# Fitting a nanobody to a VapC toxin

The target is a VapC toxin protein from Granulicella sibirica: MYLLDTDLLSQATKDTPNERAMAWLAGVPRQMTRLSVVSLQEIQTGIDILVQGPKRRGLELWFAEKVLAGFAGRIYSIDIEIARDCGHLLADSRKASHTAHLGDALIAATARVHGLSLATLNRKHFAHFDVDLADF

The starting binder is a nanobody: QVQLQESGGGLVQPGGSLRLSCIASGRTDDIYQMGWFRQVPGKERTFVSGIISKGDSTYYVNSVKGRFTISRDRAKNTVYLQMNSLKPEDTAVYYCAAGFFGLRFDYWGQGTQVTVSS

This is the structural model for those sequences.
């Protein structure tokens, strides 16, 4: 079971995606993938920053059909358990003199609470969290 | 809807070559990517190679890198898989697949048999 981060999920919207990421995504069964609501927020923000036009409309359609509808029932909200674990991760990160982003900590906590491997192109952003990382 | 038709399978000796073709028809303007999967009887279908329709980006499973090349002819709505240095382990039914903008391949052909044996 894999939690996909936002950058990995959005590879399929790129003209020149990361080849290793695309090969891994093509090989993993659909039912083995999960998302966090943090990724939904990140995608919505990224769309809303864009000027109106074909690129923005294409991403709006992708978000509605392939993310929201396509992952229906496979998107995790942030509950009390995840929020508390995120607090622990941020505290541990600060004690180790790392700057950690709230979004990354929430994604890591989601993976930890649900027993998922985190699939990401940004392994260094998560290297200081105690979270299992998918190898690809 | 998208319809996919494979061709080019056959019997070949180890070290040999084959070229698979896949013709797409129907709603082809919306296709984001096309690719090839393969299936050995009794096992799940596995990814081989993919090509992004808008760019020239290609991608491969590690076991076929350097031996297989995916390419396309936009005018014919056709994707090719050139398979060189074939091994007995490459024996499978090869399926053409197409996906719309997103992570998945949603449409499948009927498959073509590739057999590599001495």
């Amino acid at each position: 079971m894999y939690l996909l981060d936002t950058d990995l999920l959005s590879q399929a919207t790129k003209d020149t995606p990361n080849e290793r990421a695309m090969a891994w995504l093509a090989g993993v069964p659909r039912q083995m993938t999960r998302l966090s609501v943090v990724s939904l927020q990140e995608i919505q923000t990224g769309i809303d920053i864009l000027v109106q036009g074909p690129k923005r409309r294409g991403l709006e359609l992708w978000f509605a059909e392939k993310v929201l509808a396509g992952f229906a029932g496979r998107i995790y909200s942030i509950d009390i358990e995840i929020a508390r674990d995120c607090g622990h991760l941020l505290a541990d990160s600060r004690k180790a003199s790392h700057t950690a982003h709230l979004g990354d900590a929430l994604i890591a906590a989601t993976a930890r609470v649900h027993g998922l491997s985190l699939a990401t192109l940004n392994r260094k952003h998560f290297a200081h969290f105690d979270v299992d990382l998918a190898d690809f | 809807q998208v319809q996919l038709q494979e061709s080019g399978g056959g019997l070949v000796q180890p070290g040999g070559s084959l070229r698979l073709s896949c013709i797409a028809s129907g709603r082809t303007d919306d296709i984001y990517q096309m690719g090839w999967f393969r299936q050995v009887p009794g096992k799940e279908r596995t990814f081989v190679s993919g090509i992004i329709s808008k760019g020239d980006s290609t991608y491969y499973v590690n076991s076929v890198k350097g031996r297989f090349t995916i390419s396309r002819d936009r005018a014919k709505n056709t994707v090719y898989l050139q398979m060189n240095s074939l091994k007995p382990e490459d024996t499978a039914v090869y399926y053409c697949a197409a996906g719309f903008f997103g992570l998945r391949f949603d449409y499948w052909g009927q498959g073509t048999q590739v057999t590599v044996s001495s």

The site is largely helical. The target offers hydrophobic side chains such as L9, L25, W62 and F71, accessible backbone from Q11 to D15, and charges at D15, E19, R30 and K66. Numbering runs sequentially along each chain rather than following an antibody scheme.

The nanobody meets this surface with its binding loops: Y32 in CDR1, then I52, K54 and Y59 in CDR2, and F101, L103, R104 and D106 in CDR3. Its framework adds F47.

All complexes here are models, and all binding outcomes are computed from them, not measured. Each trial edits the parent sequence, meaning the best binder so far.

## Trial 1: I52F, F101L, R104K

In this binder, I52F, F101L and R104K together sharply reduce predicted binding. In the parent sequence, I52 rests on target P17, F101 on target T13, L59 and W62, and R104 beside the like-charged target R30. The variant cannot be placed reliably, so its contacts are unknown, though lysine would presumably leave any repulsion in place.

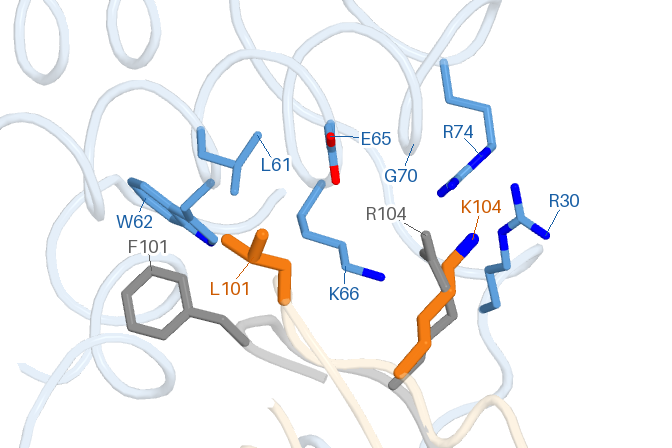
F101L and R104K laid onto the parent's pose near target R30, W62 and K66, with old side chains gray, new ones orange and target residues blue. Throughout, dashed lines are the polar contacts of just the one model drawn; the text follows the consensus of the predictions, so the two can differ.

## Trial 2: L103P

What L103P produces is weaker predicted binding. Leucine sits among target L9, A12, L25 and F71, while the proline variant has no dependable pose. Proline is shorter and constrains the backbone, so in this version of CDR3 it may give up hydrophobic contact without compensation.

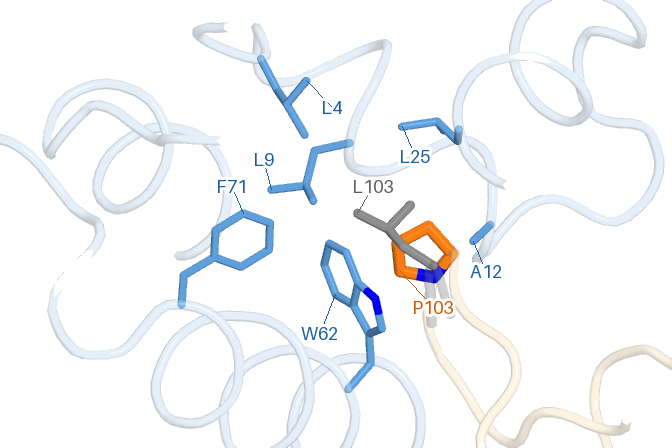
L103P beside target L9, A12, L25 and F71.

## Trial 3: I52L

The I52L variant is expected to lose a great deal of affinity. Isoleucine lies against target P17, and with leucine the binder's placement becomes uncertain. The two are the same size, which suggests that shape matters: branching next to the backbone may suit this spot.

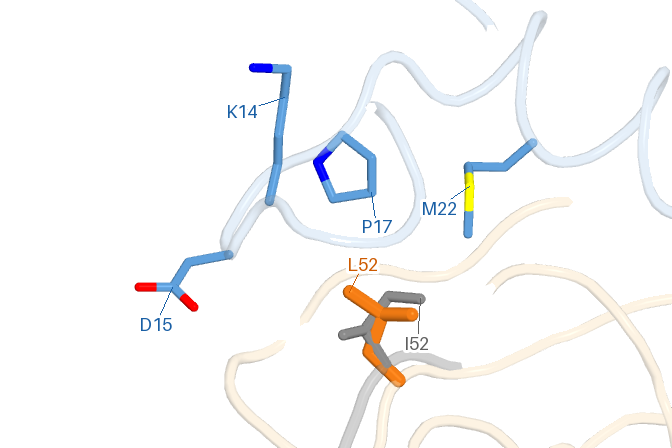
I52L near target K14, D15, P17 and M22.

## Trial 4: Y32W, F100W, F101L

Evaluated together, Y32W, F100W and F101L badly hurt predicted binding. The parent's Y32 hydrogen-bonds to the target backbone at Q11, A12 and K14. F101 leans on target W62 and its neighbors, and F100 has no lasting contact. Tryptophan lacks tyrosine's hydroxyl, a plausible cost, but no trustworthy pose emerges and the edits cannot be separated.

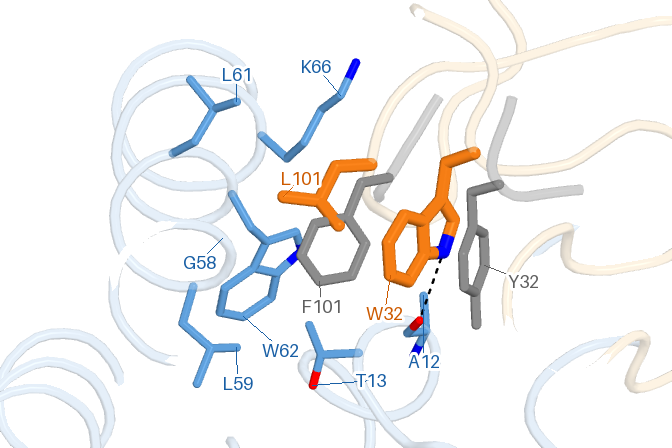
Y32W and F101L near target A12, T13, L59 and W62.

## Trial 5: I52T, L103P, R104W

Set against the parent sequence, the I52T, L103P, R104W variant is predicted to bind far better. T52 keeps both the branched shape and the contact with target P17, and adds a hydrogen bond to the backbone of target D15. W104 removes a positive charge beside target R30, lies against R30 and F71, and hydrogen-bonds to the backbone of target L25. Binder D106 also gains a salt bridge to target R30, while binder F101 leaves target T13.

P103 holds target A12 and L25 but loses L9 and F71. Proline was unfavorable alone, so it may be tolerated here because tryptophan takes over at target F71. No edit can be credited individually, and all three enter the parent sequence.

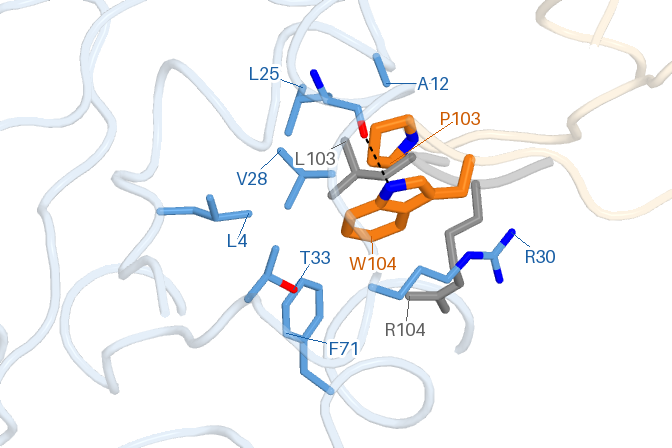
R104W and L103P among target A12, L25, R30 and F71.

## Trial 6: Q33W, Y59R, G102V

Once Q33W, Y59R and G102V are introduced, the nanobody is predicted to become a much weaker binder. Y59 had covered target E19, M22 and A23, while Q33 grazed target M22 and G102 brushed target A12 and W62. The variant finds no convincing pose. Crowding at 33 or 102, or loss of the ring at 59, could be responsible.

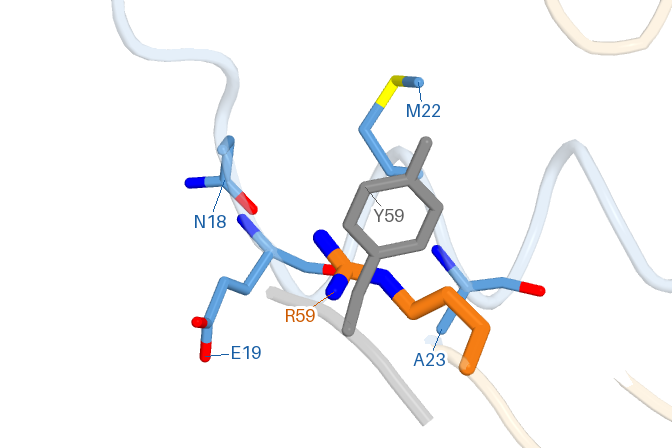
Y59R beside target E19, M22 and A23.

## Trial 7: D30S, S53W, D56G

In this binder, D30S, S53W and D56G boost predicted binding. Binder positions 30 and 53 make no consistent target contact before or after, and G56 only skims target D15, so the contacts do not explain the gain. Removing a negative charge near that aspartate might help. This variant becomes the parent sequence.

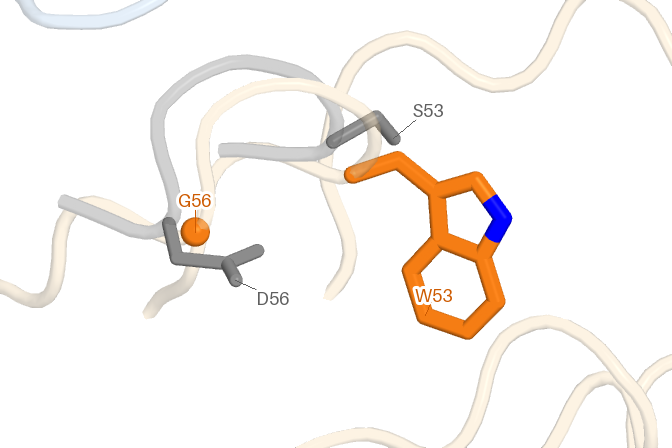
D56G and S53W, with no target residue close enough to be drawn.

## Trial 8: Q33S, T52W, W104K

What Q33S, T52W and W104K produce is far weaker computed binding. Q33 was marginal, but T52 and W104 bonded to the target backbone at D15 and L25, respectively. The new arrangement is unresolved. Tryptophan may be too bulky beside target P17, and lysine would return a positive charge to the neighborhood of target R30.

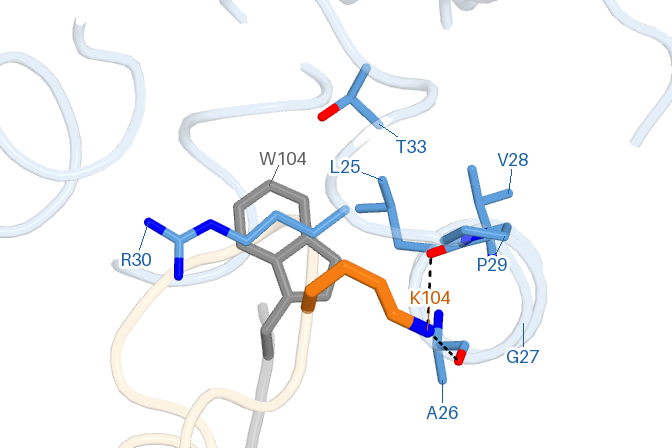
W104K near target L25, V28, R30 and T33.

## Trial 9: Y59E, P103R, D106E

The Y59E, P103R, D106E variant is expected to lose much of its affinity. It has no credible pose, leaving only the old contacts as clues. Glutamate at 59 would face the acidic target E19, and arginine at 103 would bring charge to the nonpolar target A12 and L25. D106E lengthens a side chain that formed salt bridges with target R30 and K66.

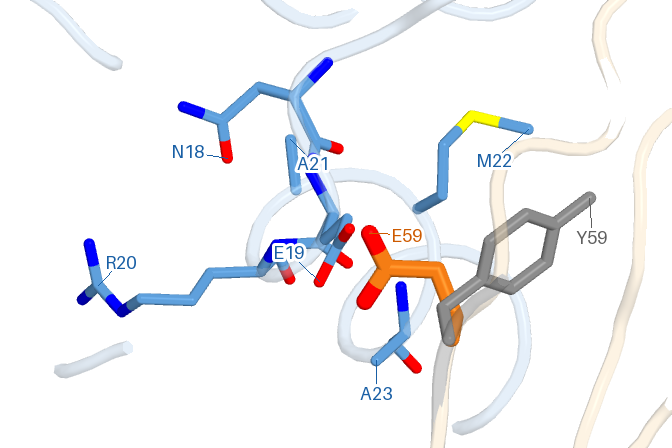
Y59E laid onto the parent's pose near target E19, M22 and A23.

## Trial 10: Y32V, S57M, F101D

Evaluated as a set, Y32V, S57M and F101D greatly hurt modeled binding. V32 loses tyrosine's hydrogen bonds to the target backbone. D101 abandons target L61 and W62 and forms a salt bridge with target R30, while M57 settles on target P17. The pose shifts, and although binder P103 and W104 gain packing, T52 loses its hold on target D15 and P17. The new contacts apparently cannot repay the losses.

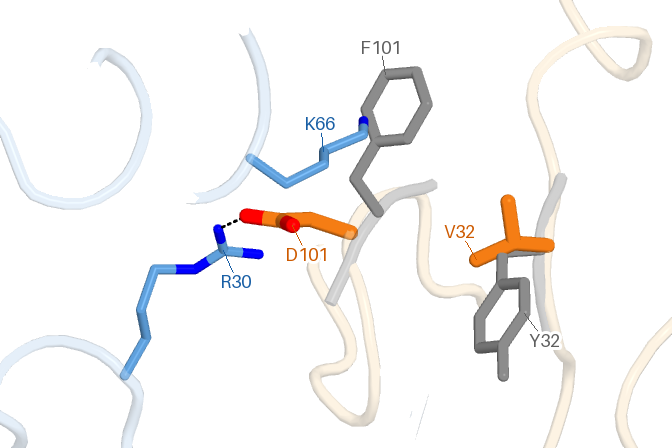
F101D and Y32V with target R30 and K66, the old binder laid onto the new pose.

## Trial 11: Y32S

Compared with the parent sequence, the Y32S variant is predicted to bind worse. Here tyrosine bonds to the backbone of target A12 and K14 and touches A12 and M22. Serine makes no stable contact, although binder W104 picks up target L4 and L9. A hydroxyl alone seems insufficient without the ring's reach and surface.

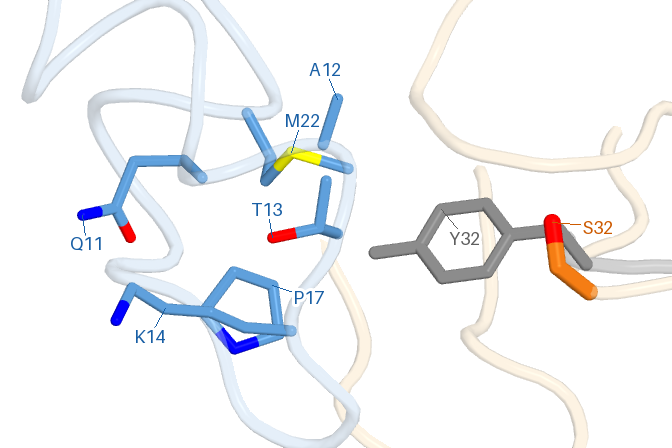
Y32S near target A12, K14 and M22.

## Trial 12: F101L

Once F101L is introduced, the nanobody is predicted to become a tighter binder. Leucine gives up phenylalanine's contacts with target L61 and K66, including a backbone hydrogen bond, but keeps W62 and gains T13. Next door, binder G102 forms a backbone-to-backbone hydrogen bond with target A12, suggesting that the smaller side chain lets the loop seat more closely.

F101L joins the parent sequence. The losses in trials 1 and 4 probably reflected its companion edits or the different background.

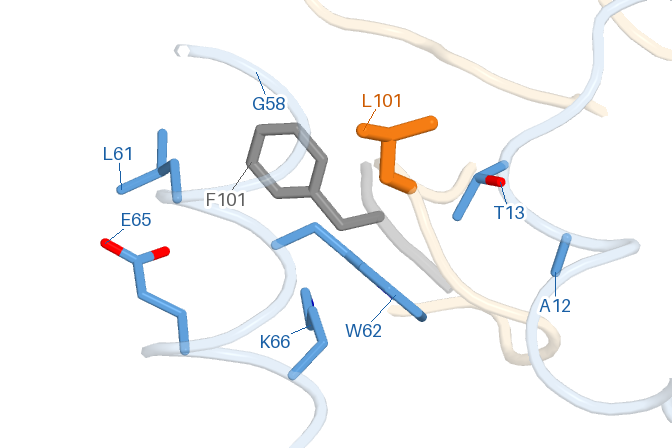
F101L among target A12, T13, L61, W62 and K66.

## Trial 13: Y32V, G102E, W104Y

In this binder, Y32V, G102E and W104Y strongly reduce predicted binding. Each replaced residue had bonded to the target backbone: Y32 at Q11 and K14, G102 at A12, and W104 at L25 and V28. No reliable complex emerges. Valine cannot make tyrosine's side-chain bonds, glutamate may crowd a close approach, and tyrosine may not reproduce tryptophan's geometry.

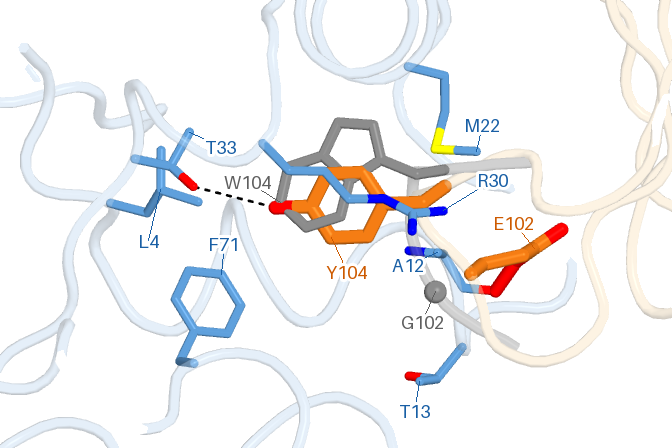
W104Y and G102E near target A12, R30, T33 and F71.

## Trial 14: T52S, G56P, P103I

What T52S, G56P and P103I produce is much weaker modeled binding. I103 meets target L9, A12 and L25 just as proline does in the current parent, and P56 stays peripheral. S52, however, loses target D15 and P17, and binder Y32 loses several contacts too. Threonine's methyl group may help position its hydroxyl, though the other edits could also disturb the loops.

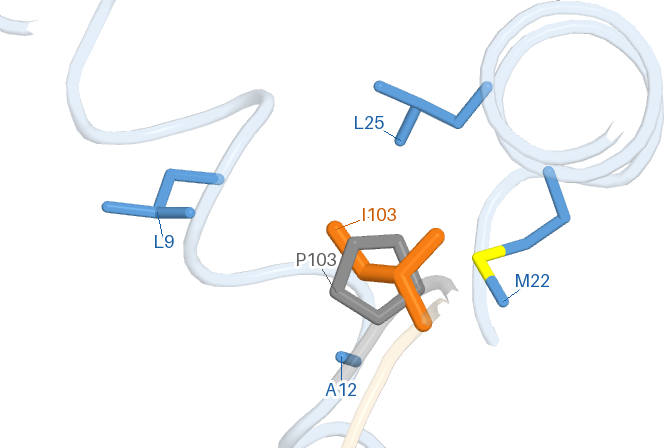
P103I beside target L9, A12 and L25.

## Trial 15: Y32N, G55R, G56A

The Y32N, G55R, G56A variant is expected to suffer a large drop in affinity. N32 scarcely reaches target A12, and A56 makes no persistent contact. R55 gains a salt bridge with target D15, as does binder K65 with target E19, but binder T52 and K54 lose their own interactions with D15. As in trial 10, new charge pairs seem a poor exchange for bonds to the target backbone.

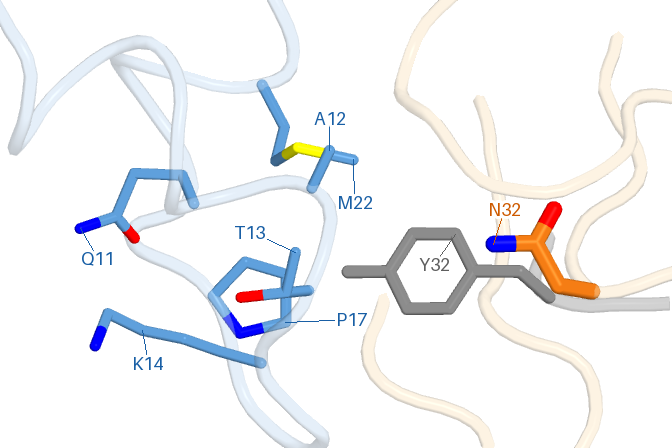
Y32N near target Q11, A12, T13 and K14.

## What this target wants

The best design carries D30S, I52T, S53W, D56G, F101L, L103P and R104W. Its interface is modeled with confidence, and it is predicted to bind far better than the start.

Its sequence is: QVQLQESGGGLVQPGGSLRLSCIASGRTDSIYQMGWFRQVPGKERTFVSGITWKGGSTYYVNSVKGRFTISRDRAKNTVYLQMNSLKPEDTAVYYCAAGFLGPWFDYWGQGTQVTVSS

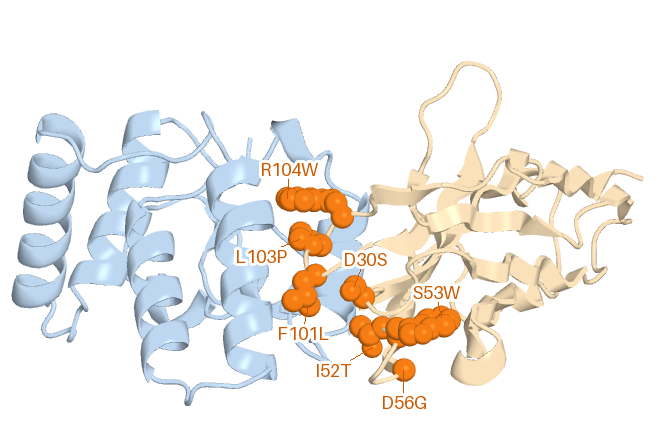
The final complex, with the target pale blue, the binder pale orange and side chains that differ from the start as orange spheres.

The predictions favor a binder that hydrogen-bonds to the target's backbone and packs closely around those bonds. That means tyrosine at 32, reaching target Q11 to K14, and a small, branched threonine at 52, against target D15 and P17. At 104 it means tryptophan, bonding to target L25 and V28 while covering R30, T33 and F71. The evidence for T52 and W104 comes from combined edits.

In the rest of CDR3, the models favor leucine at 101 against target T13 and W62, glycine at 102 beside target A12, and a nonpolar residue at 103, where proline fared well only alongside T52 and W104. Binder F47 and Y59 supply aromatic surface around target A23, K54 rests on target D15, and D106 pairs with target K66.

The predictions argue against replacing Y32 or putting leucine at 52. More tentatively, they disfavor large aromatics at 52, positive charge at 104, charged residues at 59 or 101 to 103, and salt bridges gained at the expense of hydrogen bonds to the target's backbone.